The binder covers a patch of short helices and neighboring loops on its target, a Protein NO VEIN C-terminal domain-containing protein from Dikarya. The surface mixes nonpolar, polar and charged side chains. Every structure and binding outcome here is a computational prediction, and none comes from an experiment.

Target sequence: MAAAPQRRNVRQGDGYLPVLTHQITNNANHIAQVIKFTGGWERWMQIEFARNITNEYHKAVTCEQRIWGGGDRIDLWAESYGDEGVPHAGIELKCRTAKEVGLTFANRFHEDIKQIAKRPAVDNRPCVLYAIALTTVYEDCTTEYVNVIDPATHQPIRINYEEVVQGLYILYAIVTHGA

Starting binder, a 94-residue minibinder: GLSREDLAELIRAFQRGADEENIDEALDIAERFGQRELLLRQVARRGLAILAGELADDPEHRAEARAVFRRYVRKSPVLRRYVREARREGWVAR

A model of the two together, with the target as the first chain:
Amino acid sequence: MAAAPQRRNVRQGDGYLPVLTHQITNNANHIAQVIKFTGGWERWMQIEFARNITNEYHKAVTCEQRIWGGGDRIDLWAESYGDEGVPHAGIELKCRTAKEVGLTFANRFHEDIKQIAKRPAVDNRPCVLYAIALTTVYEDCTTEYVNVIDPATHQPIRINYEEVVQGLYILYAIVTHGA
Amino acid sequence: GLSREDLAELIRAFQRGADEENIDEALDIAERFGQRELLLRQVARRGLAILAGELADDPEHRAEARAVFRRYVRKSPVLRRYVREARREGWVAR
């Protein structure tokens, strides 16, 4: 007897990481086909995440939203208005292209980690910011940089990784900003 | 140790068809932002993966990458140090 797919809800405490990894798992074959195209895979993945969050999780998502001073934009912004006690969520996304050099990819990701350490200027609501990197190169999972300090914990922001499906890794860092 | 040109040769060997602009950018990051140590770790780890047979390209590409990597490991004490570090971290034949 086959198990029916469960509906997915984004809940406070669970965050968006399970949402992203679930979509990657469900679309692994499609991702494997798309990842070969050097120019389109990061933007495509950003849009697929936005589509999934909107359609399967019923959250208002904006791409390329300005949430910081100085005009900086976040790749995905999920607003929580109307959801009492639920913080906003912002996601920065990097996907390693087929011919990209590892240090270049790592530097792009590190810039996202530095960016999510900044408190957004959009309003005073709490928010959770994610720096997400997707790669087929295991060596990317062990990259270490000069530490960026988490403003809430005063400890270095930890970079974690997970093999979501065989040969595809998600690297992630999460910073929570209170009210 | 390893010159900028040496590192570029290693990167070219590991990434067939790599964009020269991307290689130059990575080398600039290593020099200008003090990330040479990170680059060397990446090169060592990638080289060990290639020796272990993880490069998916055709056999000629893999053989060329291995030869270039082995040559630089032989001639560079700095690269050997990072290779030893990577081995201690479990990057060979897990």

All mutations are in the binder. Each design is made from, and compared with, the parent sequence, meaning the best one so far.

Q: What do Leu38Asn and Arg45His do together? Leu38, in helix 3, rests against the target's Leu103 and Thr143, while Arg45 hydrogen-bonds to the target's Thr142.

A: The modelled interaction gets weaker, and no reliable binding pose emerges. Asparagine probably suits the nonpolar contact poorly, and histidine lacks arginine's reach, but either could be responsible.

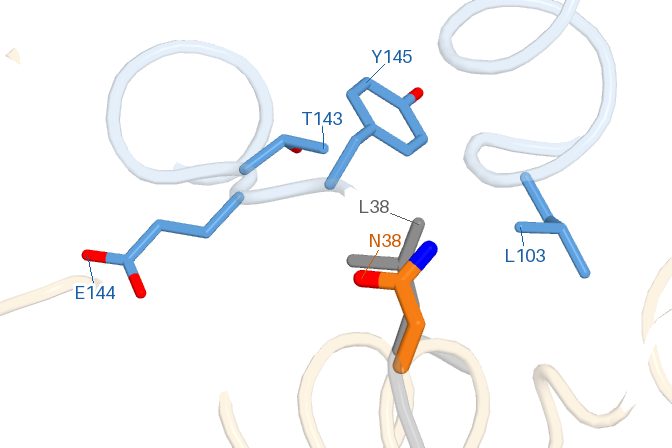
Leu38Asn is overlaid on the parent's pose near target Leu103, Thr143, Glu144 and Tyr145, with the old side chain gray, the new one orange and target residues blue. Here and below, any dashes link polar atoms that lie close in one sampled model; the description keeps to bonds found in a majority of the models.

Q: How does Leu39Ile fare with Gln42Asn? Both sit in helix 3 against the target's Leu103, and Gln42 also hydrogen-bonds to the backbone of target Gly102 and Leu103.

A: The pair is predicted to be deleterious, and the binder's placement becomes uncertain. The shorter asparagine may fall short of that backbone, or isoleucine's branching may spoil the fit.

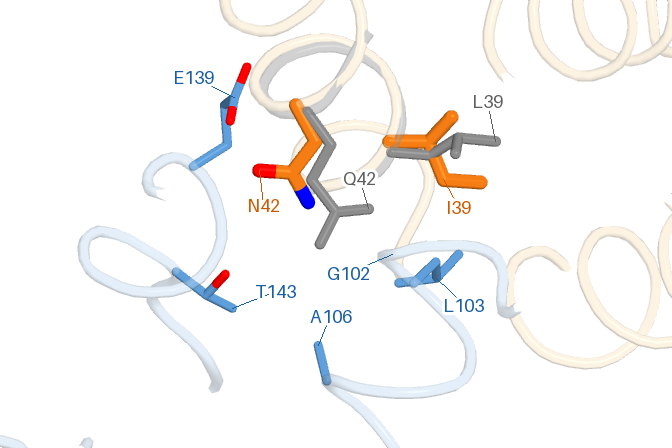
Leu39Ile and Gln42Asn are overlaid on the parent's pose beside target Gly102, Leu103 and Thr143.

Q: What follows from Asn22Ser and Ala49Arg? Asn22, in helix 2, only grazes the target's Lys99, Glu100, Val101 and Thr104. Ala49, in helix 3, scarcely reaches the target's Glu139.

A: This is a predicted gain, and both mutations enter the parent sequence. Ser22 nestles against the target's Val101 and hydrogen-bonds to its backbone and to Thr104, while Arg49 forms a salt bridge with target Glu139. The binder's Asp19 and Ala26 gain backbone hydrogen bonds to target Lys99 and Thr104, respectively. A compact serine may let helix 2 settle closer, and arginine brings reach and complementary charge, though their contributions cannot be separated.

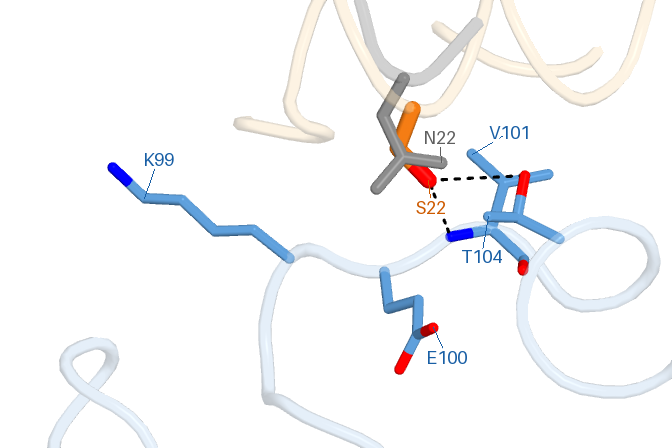
Asn22Ser is shown with target Lys99, Glu100, Val101 and Thr104.

Q: What happens with Ile29Glu? Ile29, in helix 2, lies against the target's Leu103 and Asn107.

A: A large predicted loss follows, with no dependable pose. The mutation removes a nonpolar contact and puts a negative charge one helical turn from the binder's Glu25, which may be costly in this setting.

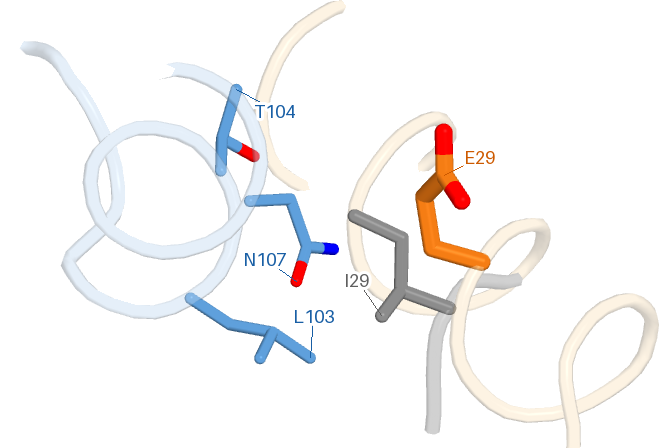
Ile29Glu is shown beside target Leu103, Thr104 and Asn107.

Q: Does His61Glu matter? His61 is in helix 4 and has no lasting contact with the target.

A: The modelled interaction gets weaker. Glu61 also stays clear of the target, so the contacts do not explain the result.

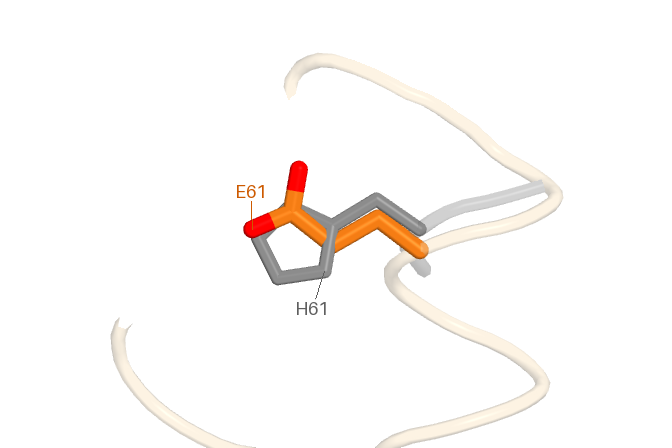
His61Glu is shown, with no target residue close enough to draw.

Q: What if Ile29Glu comes with Asp58Ser? Ile29 touches the target's Leu103 and Asn107, while Asp58 lies in a loop without steady target contact.

A: The combination is predicted to be strongly deleterious, again without a trustworthy pose. Removing a negative charge at position 58 does not appear to offset Glu29.

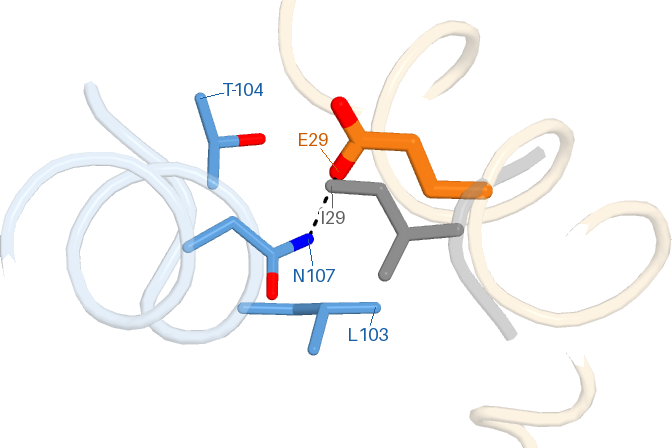
Ile29Glu appears with target Leu103, Thr104 and Asn107.

Q: What is the effect of Gly17Ala? Gly17, in the loop before helix 2, just brushes the target's Lys99.

A: The predicted loss is large, and the binder finds no convincing position. Glycine allows backbone angles that alanine disfavors, so it may shape this loop for the interface.

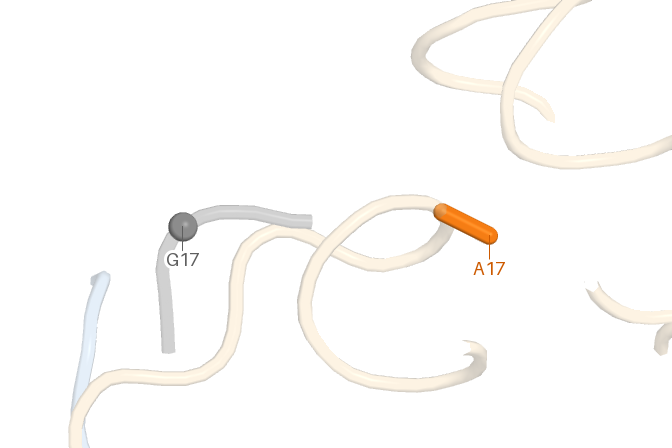
Gly17Ala is overlaid on the parent's pose, with no target residue near enough to draw.

Q: And Gly17Ala with Asp57Phe? Gly17 lightly touches the target's Lys99, and the loop residue Asp57 has no regular target contact.

A: The modelled interaction gets much weaker, and the pose is unresolved. Gly17Ala does this alone, so little can be learned about Phe57.

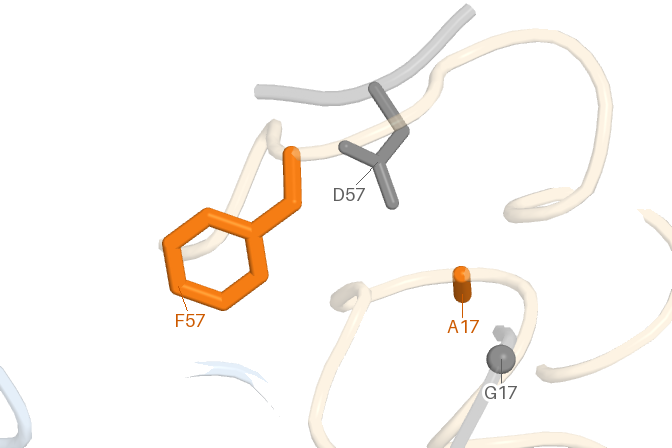
Gly17Ala and Asp57Phe are overlaid on the parent's pose, with no target residue in drawing range.

Q: How does Ser22Thr compare? Ser22 sits against the target's Val101 and hydrogen-bonds to its backbone and to Thr104.

A: It brings a large predicted loss and no reliable pose. Threonine keeps the hydroxyl but adds a methyl branch next to the backbone, which probably crowds this close approach.

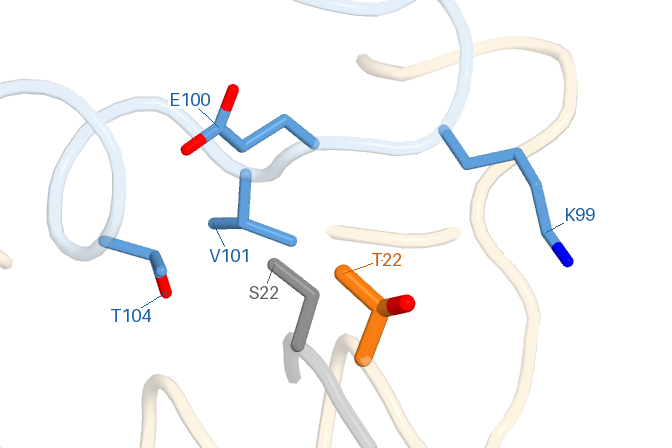
Ser22Thr is shown among target Lys99, Glu100, Val101 and Thr104.

Q: What comes of Glu25Lys with Ile29Glu? In helix 2, Glu25 leans on the target's Thr104, and Ile29 on the target's Leu103 and Asn107.

A: The predicted gain is large, and both mutations join the parent sequence. Lys25 keeps the contact with target Thr104, and Glu29 hydrogen-bonds to target Thr104 and Asn107. The binder's Gln15, Gln35 and Arg46 gain contacts with target Arg96, Asn107 and Glu139, respectively. Meanwhile, binder Asp19 leaves target Lys99, and Ser22 loses its hydrogen bond to target Val101.

Since Ile29Glu alone is a predicted loss, Lys25 changes what Glu29 can do. It plausibly turns repulsion along the helix into attraction, steadying the glutamate. Glu25Lys is not tested alone.

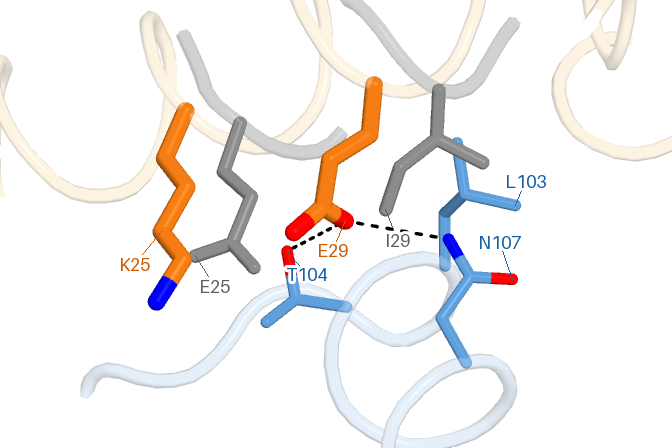
Glu25Lys and Ile29Glu are shown with target Leu103, Thr104 and Asn107.

Q: What about Asp6Glu and Arg84Glu? Asp6, in helix 1, and Arg84, in helix 5, make no sustained target contact.

A: They are predicted to be neutral and are not kept. Both new residues stay off the interface, which likely explains the tolerance. The binder's Gln42 and Arg94 pick up contacts with target Thr143 and Tyr138, respectively, without a clear predicted benefit.

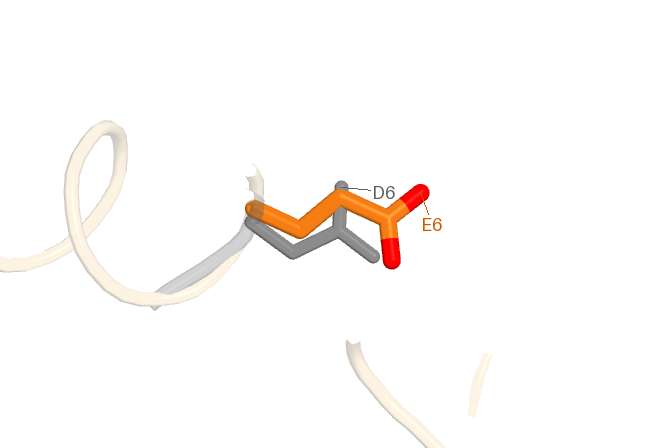
Asp6Glu is shown, with no target residue close enough to include.

Q: What do Arg41Ser and Arg46Tyr do? In helix 3, Arg41 skims the target's Glu144, and Arg46 lies against the target's Glu139 in a salt bridge.

A: The modelled interaction gets far weaker, leaving no credible pose. Both mutations remove positive charge facing an acidic patch. The lost salt bridge is a likely cause, but neither mutation is isolated.

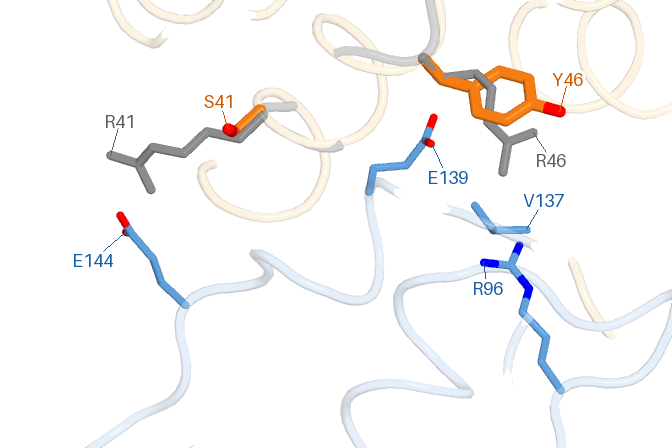
Arg41Ser and Arg46Tyr are overlaid on the parent's pose near target Arg96, Val137, Glu139 and Glu144.

Q: How do Glu29Ser and Leu38Asn fare? Glu29 hydrogen-bonds to the target's Thr104 and Asn107, and Leu38 contacts the target's Leu103 and Thr143.

A: Together they are predicted to be highly deleterious. Ser29 keeps the bond to target Asn107 but loses Thr104. Asn38 trades its packing for a hydrogen bond to the backbone of target Glu144. The binder's Gln15, Asp19 and Ser22 gain hydrogen bonds to the target backbone, yet these apparently cannot repay the lost packing and reach. Both designs containing Asn38 are predicted losses, though each has another mutation.

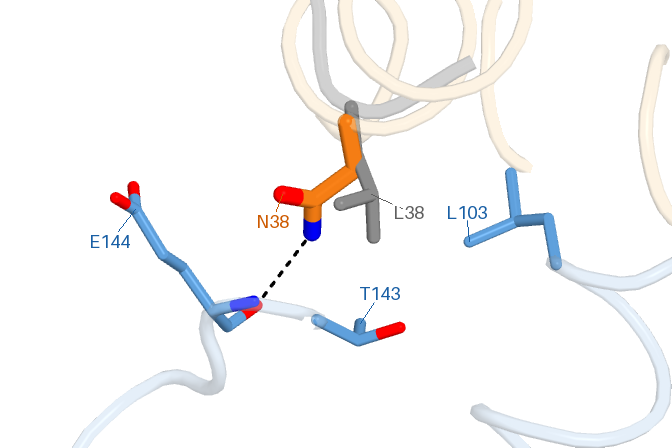
Leu38Asn is shown with target Leu103, Thr143 and Glu144.

Q: What does Val43Ile change? Val43 lies in helix 3 without a persistent target contact.

A: The result is a predicted loss. Ile43 does not engage the target either, but the binder's Leu39 loses contact with target Leu103. The extra bulk may shift packing within the binder.

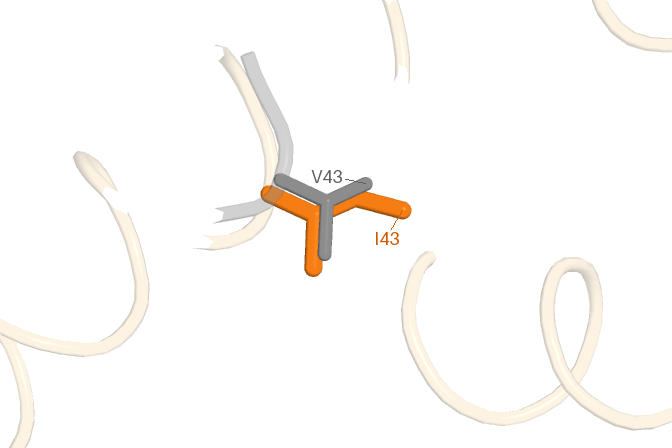
Val43Ile is shown, with no target residue within drawing distance.

Q: What is the effect of Leu55Val? Leu55, in the loop after helix 3, makes only glancing contact with the target's Glu139.

A: It is predicted to be beneficial and is kept. Val55 has no steady target contact, so the contacts offer no clear explanation.

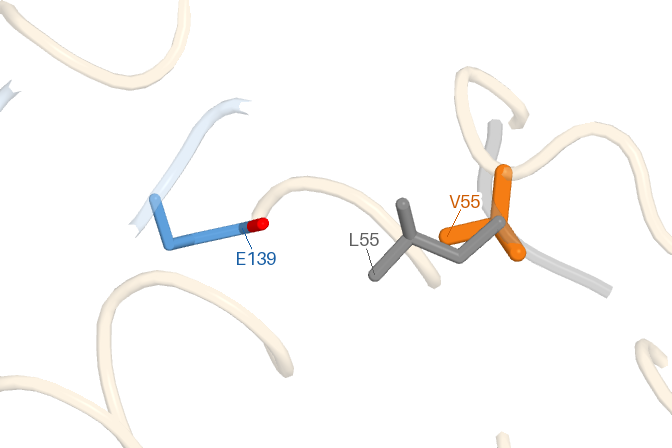
Leu55Val is shown near target Glu139.

The best design overall carries Asn22Ser, Glu25Lys, Ile29Glu, Ala49Arg and Leu55Val. It has a confidently modelled interface and a large predicted gain over the start.

Final binder: GLSREDLAELIRAFQRGADEESIDKALDEAERFGQRELLLRQVARRGLRILAGEVADDPEHRAEARAVFRRYVRKSPVLRRYVREARREGWVAR

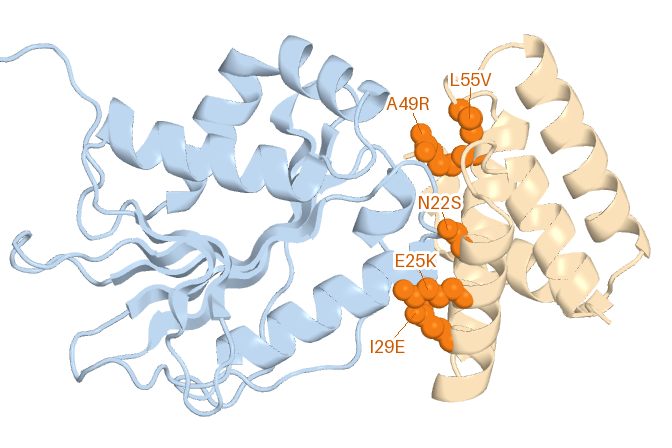
The whole final complex is shown with the target pale blue, the binder pale orange and side chains that differ from the start as orange spheres.

For this target, the predictions favor nonpolar packing bordered by well-placed polar groups. In the final model, the binder's Ile11 and Ala26 cover target Val101, Leu38 and Leu39 meet target Leu103, and Trp91 rests on target Tyr138 and Glu139. The long glutamines at binder positions 15, 35 and 42 supply hydrogen bonds, reaching target Arg96, Asn107 and Thr143, respectively.

Along helix 2, the predictions favor a small, unbranched serine at 22, which now bonds to the backbone of target Lys99. They also favor Glu29 facing target Thr104 and Asn107, provided Lys25 accompanies it. The target's acidic patch appears to want long, positive side chains: binder Arg46 and Arg49 pair with target Glu139, and Arg45 with target Glu144.

The predictions argue against alanine at binder position 17, threonine at 22, isoleucine at 43, glutamate at 61, and Glu29 alongside Glu25. Less certainly, because these mutations come in pairs, they discourage a polar residue at 38, shorter side chains at 29 and 42, and removing the arginines of helix 3.